The target is a helix-turn-helix (HTH) domain-containing protein of the Dam-replacing type from an Actinomycetes bacterium, and the sequence used here may be just one domain of it.

Target sequence: MPVTSPREAVLAVLGDAGEPIHWTVIQDRALRAGYLDPFEEPDVRGTVLRALRALVAEGLVVKTETGVYALA

The binder is a 123-residue nanobody, which starts as: QVKLEESGGGSVQAGGSLRLSCAASGHISSIDMMGWFRQVPGKEREGVARILVRSGIIWYADSVRDRFTISQDNAKNTVYLQMNSLKLEDTAIYYCTLILGDYDDDDDAVDVWGQGTQVTVSS

Predicted complex (target, then binder):
């Protein structure tokens, strides 16, 4: 997959996981898959966490415990 | 509150080697990522190498792959960049970067950049 928006990257990783996973796993998989480029996104952590918070506020993602997220 | 101290820069002939060091100091809680960017004056900064500290995953720019090696010493909060087979085009200011952030998702990330160290490669 080519580089995606942070929103799309998070949703793709969570969709592929099919289970709740920690945000660090989301970050690792998005980077390994090439969805995010760590040279074009210097603040990778902040980018991933901001996308997750926005998706939770929209009701598309749920936080099941500290640091752990799943598709709603 | 967190500072990055870069060292190891200087002048070298093409084909030579240099080793950069970057030590983080201050109130260091947890490091998410460390790495190096570089900038030729008048151009945008570009990535060189980055490492995810907790997992050890490494990225290199294509222009430096197989010539540069990033490594870490977590006990010293230090990252190194071994630069071999240096070329004229590697001449730049090299900036160390660091993202502070713990494993939990409830603190603000802190993005820290060093002041830069000059690397000059001559023919």
């Amino acid at each position: 997959m080519p580089v995606t928006s942070p929103r799309e990257a998070v949703l793709a990783v969570l969709g592929d996981a099919g289970e709740p996973i920690h945000w660090t796993v989301i970050q690792d998989r998005a980077l390994r898959a090439g969805y995010l480029d760590p040279f074009e996104e210097p603040d990778v952590r902040g980018t991933v966490l901001r996308a997750l918070r926005a998706l939770v506020a929209e009701g598309l993602v749920v936080k099941t415990e500290t640091g752990v997220y799943a598709l709603a | 509150q967190v500072k990055l101290e870069e060292s190891g820069g200087g002048s070298v002939q093409a084909g030579g080697s240099l080793r950069l060091s970057c030590a983080a100091s201050g109130h260091i809680s947890s490091i998410d990522m460390m790495g190096w960017f570089r900038q030729v004056p008048g151009k945008e900064r570009e990535g060189v190498a980055r490492i995810l500290v907790r997992s050890g995953i490494i990225w290199y720019a294509d222009s430096v792959r197989d010539r540069f090696t990033i490594s870490q010493d977590n006990a010293k909060n230090t990252v190194y960049l071994q630069m071999n087979s240096l070329k004229l085009e590697d001449t730049a200011i090299y900036y160390c970067t660091l993202i502070l952030g713990d494993y939990d998702d409830d603190d603000d990330a802190v993005d820290v950049w060093g002041q830069g160290t000059q690397v000059t490669v001559s023919s």

The site takes in the target's helical residues from W23 to R32 and V44 to L49, the loop between them carrying P38, F39, P42 and D43, and a strand-and-loop patch from K63 to Y69. Numbering runs sequentially along each chain and follows no antibody scheme. All structures and binding outcomes here are computed, and none has been measured. Each mutant is built from the best design so far, the baseline, and compared with it.

What does M33T/L100P do? In the binder's CDR1, M33 rests against target V44, while L100 in CDR3 only grazes target R45.

Result: Predicted affinity falls sharply, and the mutant cannot be placed reliably on the target. Threonine may be too short to reach V44, or proline may distort CDR3, but the two effects cannot be separated.

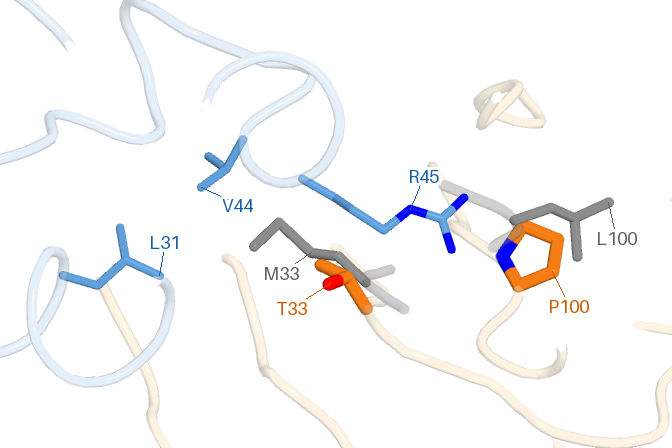
M33T/L100P beside target L31, V44 and R45, with old side chains in gray, new ones in orange and target residues in blue. Dashes in these pictures mark polar contacts in a single prediction; the text follows the consensus of the predictions, so the two can differ.

How does D102L/D105V fare in CDR3? The backbone of binder D102 hydrogen-bonds to target R45. Binder D105 forms a salt bridge with target K63 and hydrogen bonds with Y69, the G67 backbone and, through its own backbone, R53.

Result: There is a large fall in predicted affinity, with no trustworthy model of the complex. Valine cannot reproduce the polar side-chain contacts of D105, a plausible cost, though D102L may also contribute.

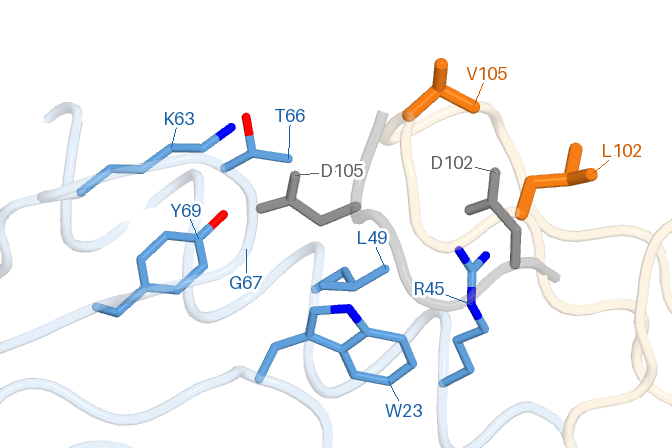
D102L/D105V laid onto the baseline's pose, with target W23, R45, L49, K63, T66, G67 and Y69.

What about S55P in CDR2, where the binder's serine only brushes target D28?

Result: Predicted affinity falls steeply, and the binding geometry becomes uncertain. So faint a contact does not explain this. Proline may force the loop into an unsuitable shape.

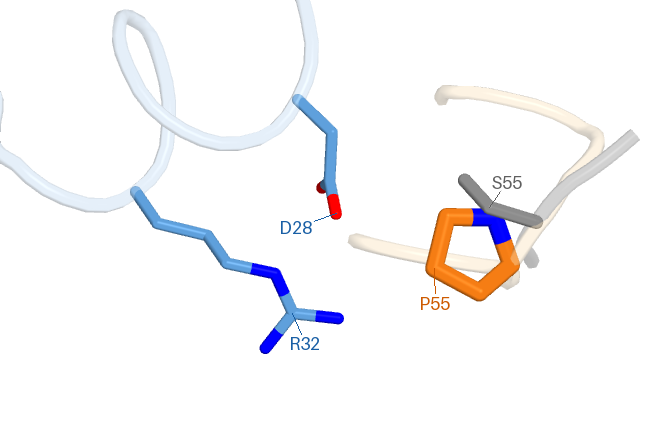
S55P near target D28 and R32.

What happens with D105Y? It puts an aromatic ring in place of the binder aspartate that engages target K63, G67, Y69 and R53.

Result: Predicted affinity falls. The tyrosine merely skims target W23 and R45, and neighboring binder D104 loses its backbone hydrogen bond to R45. A small, negatively charged group seems better suited to the lysine and hydrogen-bond donors of this patch.

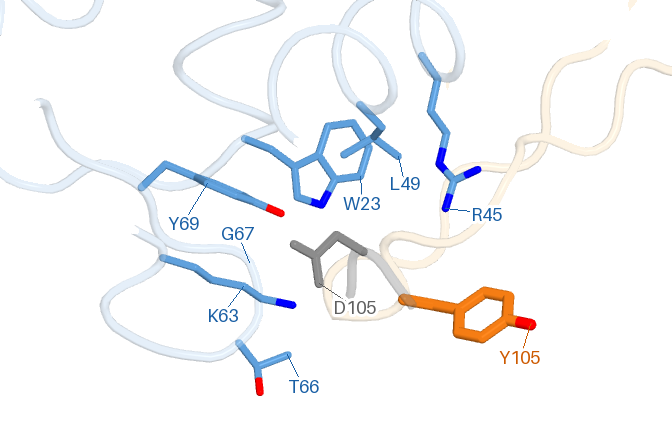
D105Y among target W23, R45, K63, G67 and Y69.

What comes of I57V/D107G? Binder I57 in CDR2 lies against target D28 and R32, and D107 in CDR3 has glancing contact with target R45 and R53.

Result: This mutant's predicted affinity falls far below the baseline, and no dependable binding mode emerges. Reduced packing from valine or extra loop flexibility from glycine could be responsible.

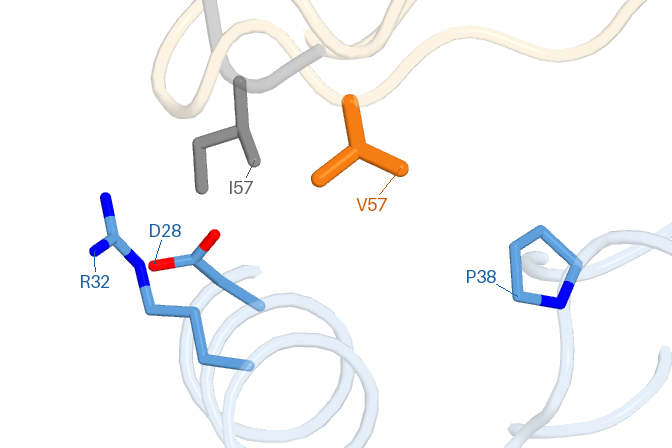
I57V with target D28, R32 and P38.

How does the interface respond to I99V, which trims one carbon from the CDR3 residue lying against target D43 and R45?

Result: Predicted affinity is essentially unchanged, and the baseline stays. Valine makes only faint contact with target P42 and D43, and binder D105 stops packing against target Y69. The isoleucine's packing apparently contributes little.

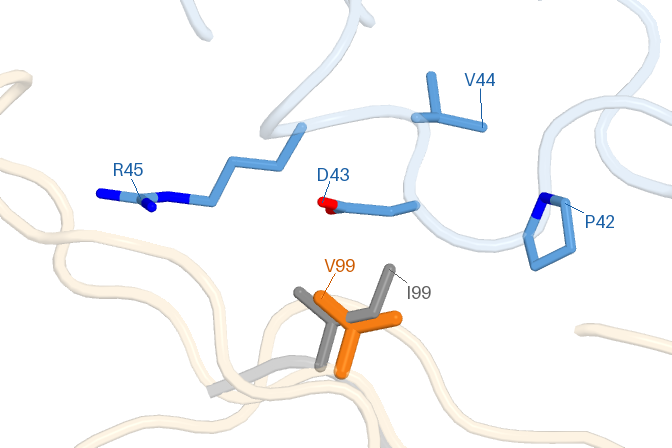
I99V alongside target P42, D43, V44 and R45.

What is the effect of Y103F? This CDR3 tyrosine leans on target H22 and T24, and its backbone hydrogen-bonds to H22 and W23.

Result: Predicted affinity holds about level, so the substitution is not kept. Phenylalanine makes the same contacts, suggesting that the hydroxyl is dispensable.

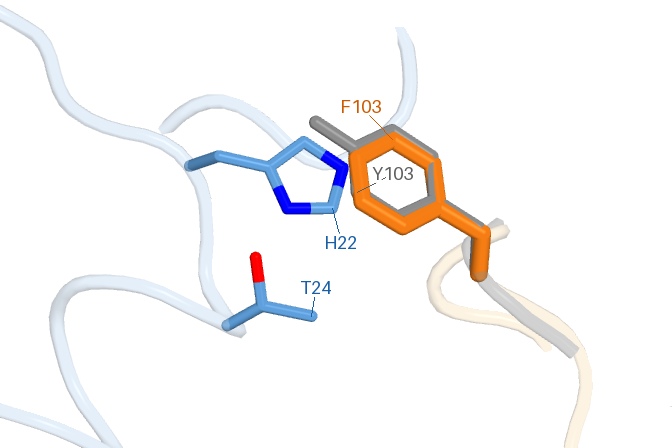
Y103F next to target H22 and T24.

Where does L52F/G101S lead? Binder L52 in CDR2 meets target L31, while G101 in CDR3 just reaches target R45.

Result: Predicted affinity falls a long way, leaving no reliable pose to inspect. The larger ring could crowd the interface, or CDR3 could need glycine's backbone freedom.

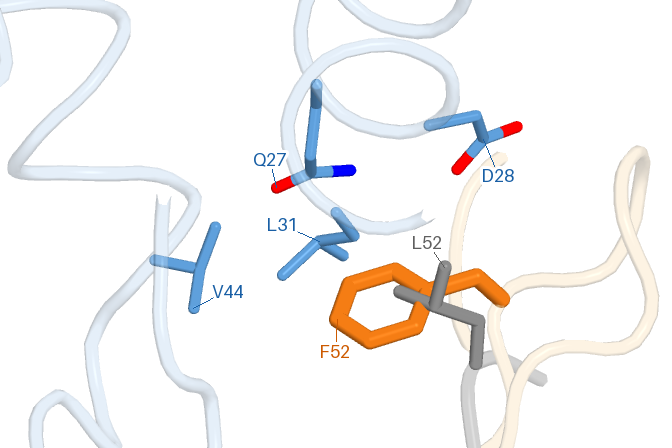
L52F with target Q27, D28, L31 and V44.

What follows when D32N/D111T removes two negative charges? Binder D32 in CDR1 sits against target R45, and D111 in CDR3 has no consistent target contact.

Result: Predicted affinity rises, and this mutant becomes the baseline. N32 hydrogen-bonds to target Q27 and T111 to target D43, although binder D102 loses its backbone bond to R45. Neutral polar groups may sit more comfortably near the target's acidic residues, but neither substitution can be credited alone.

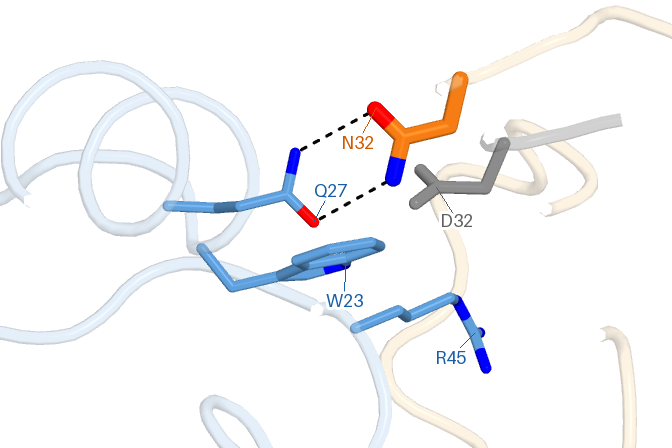
D32N near target W23, Q27 and R45.

How does M33F compare? In the new baseline, the binder's methionine nestles against target P38 and V44.

Result: A steep fall in predicted affinity follows, and the binder's placement is uncertain. Both residues are hydrophobic, so shape is the likely issue: a rigid ring cannot adapt as methionine's flexible chain can.

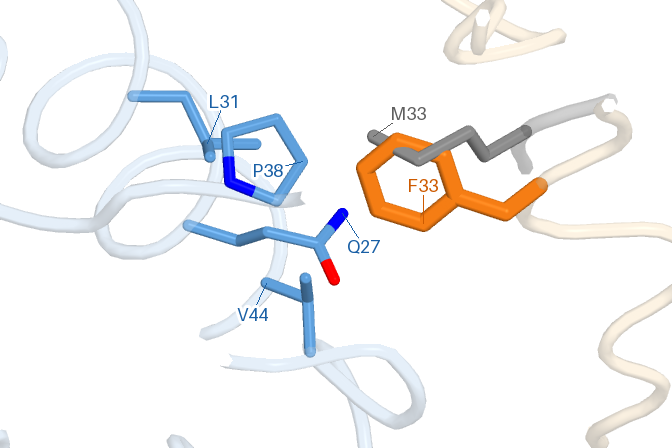
M33F among target Q27, L31, P38 and V44.

What does I99D do? It places a carboxylate where the binder's isoleucine contacts target D43 and R45.

Result: Predicted affinity rises, and I99D joins the baseline. D99 hydrogen-bonds to the backbone of target V44 and R45, and binder D102 regains its bond to R45. These gains appear to outweigh the nearby like charge of target D43 and two lost contacts, binder L52 with L31 and binder T111 with D43. Since valine made little difference, the position seems to gain more from hydrogen bonding than from hydrophobic bulk.

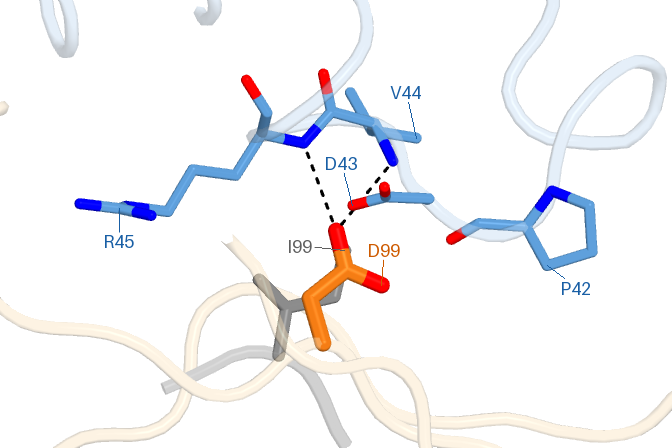
I99D alongside target P42, D43, V44 and R45.

What about M33F/R50K? Binder M33 touches target P38 and V44. R50 in CDR2 lies along target P38, F39 and P42, hydrogen-bonding to the backbone of both prolines.

Result: Predicted affinity falls heavily. K50 keeps the hydrogen bonds but loses packing against P42, while F33 adds contact with target L31. These modest shifts hardly explain the drop, though the earlier M33F result makes phenylalanine a suspect.

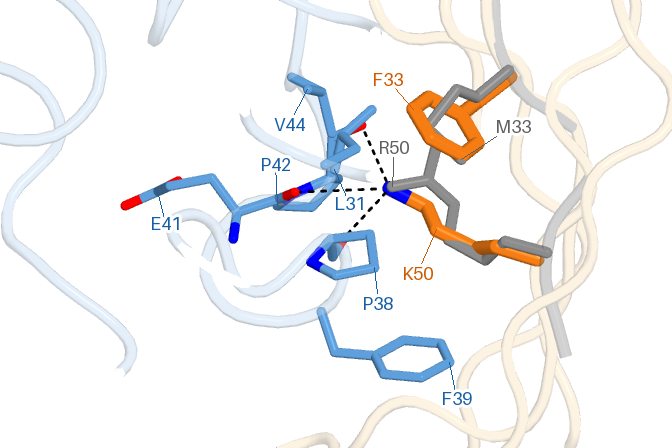
M33F/R50K with target L31, P38, F39, E41, P42 and V44.

How does L52F behave alone? The binder's leucine now rests against target D28.

Result: The fall in predicted affinity is large. F52 reaches target Q27, L31, P38 and V44, but binder M33 loses contact with P38, and D99 loses its bonds to the V44 and R45 backbone. The ring probably wedges in at the expense of more valuable interactions.

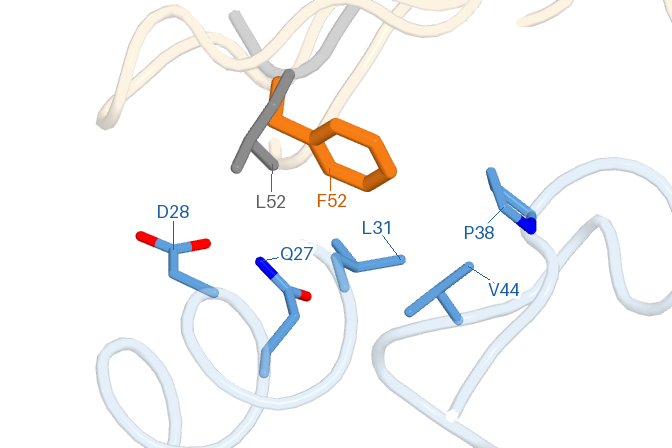
L52F among target Q27, D28, L31, P38 and V44.

What happens with D107V, at a binder aspartate that only grazes target R45 and R53?

Result: Predicted affinity rises, so D107V is carried forward. The V107 backbone hydrogen-bonds to R45, and binder D106 gains a salt bridge with target K63. Neither contact uses the valine side chain, so the benefit may be indirect, with one less charge letting this very acidic loop settle differently.

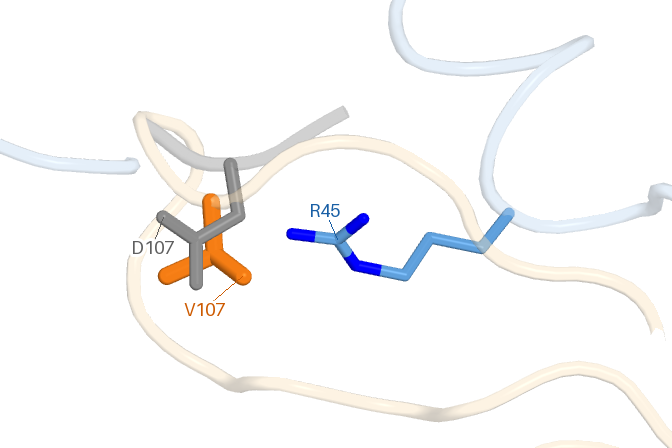
D107V beside target R45.

What does R50M change? Methionine is long but uncharged, and it replaces the binder arginine that contacts target P38, F39 and P42 and bonds to that loop's backbone.

Result: Predicted affinity falls. M50 still touches P38 and F39, but the hydrogen bonds and P42 contact disappear. Binder D106 also loses its salt bridge, while L52 picks up contact with target D28. Packing alone seems unable to replace arginine's hydrogen-bond donors.

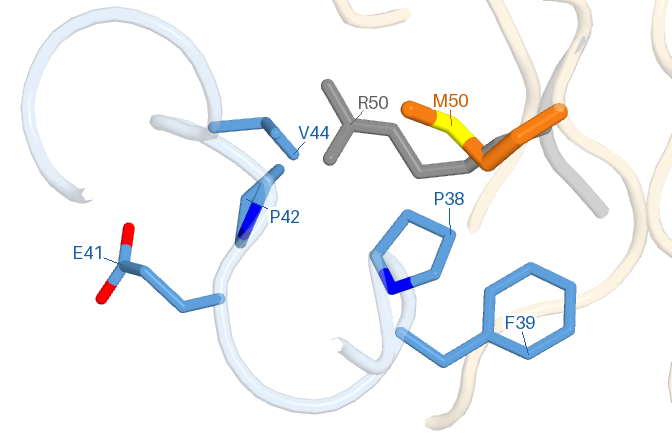
R50M facing target P38, F39, E41, P42 and V44.

And R50V, which swaps that same arginine, bonded to target P38 and P42, for a short, branched residue?

Result: Here predicted affinity falls sharply. V50 keeps only the P38 and F39 contacts, and the D106 salt bridge goes again. Binder M33 shifts from target P38 to P42, while binder L52 and I57 gain contact with L31 and D28 respectively. Valine probably fares worse than methionine because it gives up reach as well as hydrogen bonds.

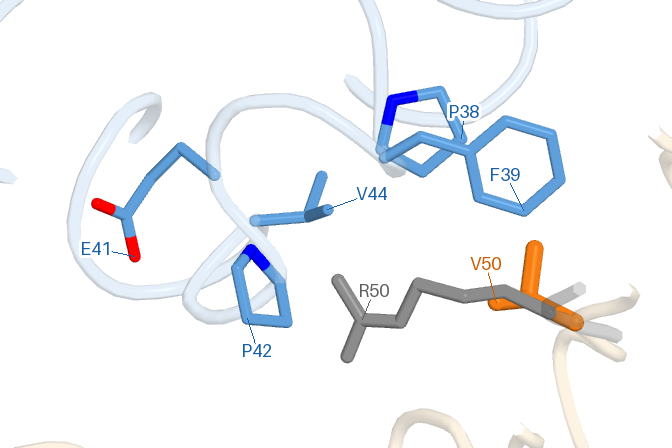
R50V facing target P38, F39, E41, P42 and V44.

How does N32R/A109S fare? Binder N32 hydrogen-bonds to target Q27, and A109 in CDR3 lightly brushes target D43, R45 and G46.

Result: Predicted affinity falls by a wide margin. The new arginine forms a salt bridge with target D28, bonds to the T24 backbone and lies against T24 and Q27. S109 bonds to target D43, and binder D105 gains contact with W23. However, binder M33 loses target V44, and D99 loses its bonds to the target backbone. The new contacts may pull the binder out of register, with either substitution a possible cause.

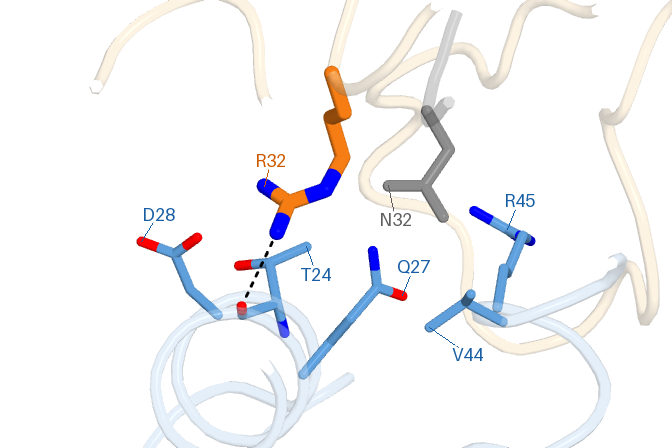
N32R near target T24, Q27, D28, V44 and R45.

The best design overall carries D32N/I99D/D107V/D111T. Its predicted affinity is far above that of the starting nanobody, and its interface is modelled with confidence.

Final sequence: QVKLEESGGGSVQAGGSLRLSCAASGHISSINMMGWFRQVPGKEREGVARILVRSGIIWYADSVRDRFTISQDNAKNTVYLQMNSLKLEDTAIYYCTLDLGDYDDDVDAVTVWGQGTQVTVSS

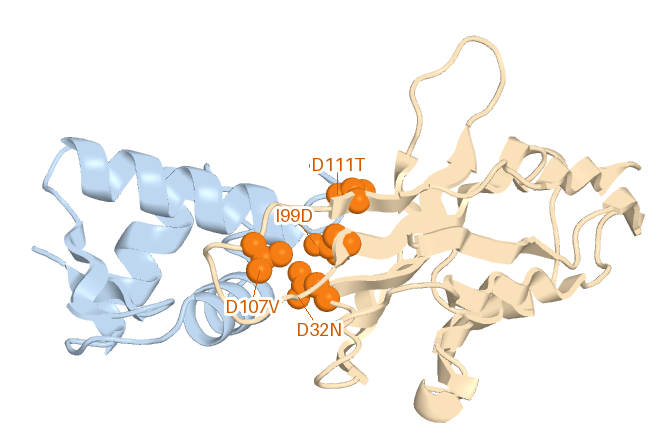
The whole final complex, with the target in pale blue, the binder in pale orange and the side chains of D32N/I99D/D107V/D111T as orange spheres.

Against this target, the predictions favor a CDR3 held by well-placed hydrogen bonds. Binder position 99 does best as an aspartate facing the backbone of target V44 and R45, and position 105 as an aspartate engaging target K63, G67 and Y69, with binder D106 also pairing with K63. The binder's backbone at 102, 104 and 107 holds target R45, while either tyrosine or phenylalanine at 103 covers target H22 and T24. Acid is not favored everywhere: valine is preferred at 107, as is the neutral polar pair N32 and T111, which bond to target Q27 and D43 in the final model.

Around the target's P38, F39 and P42, the predictions favor a long hydrogen-bond donor, arginine, at binder position 50 and a flexible methionine at 33. Binder F37, W59 and W113 add aromatic packing there, and R54 forms a salt bridge with target D28, though none of these is tested by substitution.

The predictions argue against phenylalanine at binder positions 33 and 52, proline at 55, tyrosine at 105 and hydrophobic replacements for R50. Extra contacts are not enough by themselves: both mutants that gain them while losing D99's hydrogen bonds have much lower predicted affinity.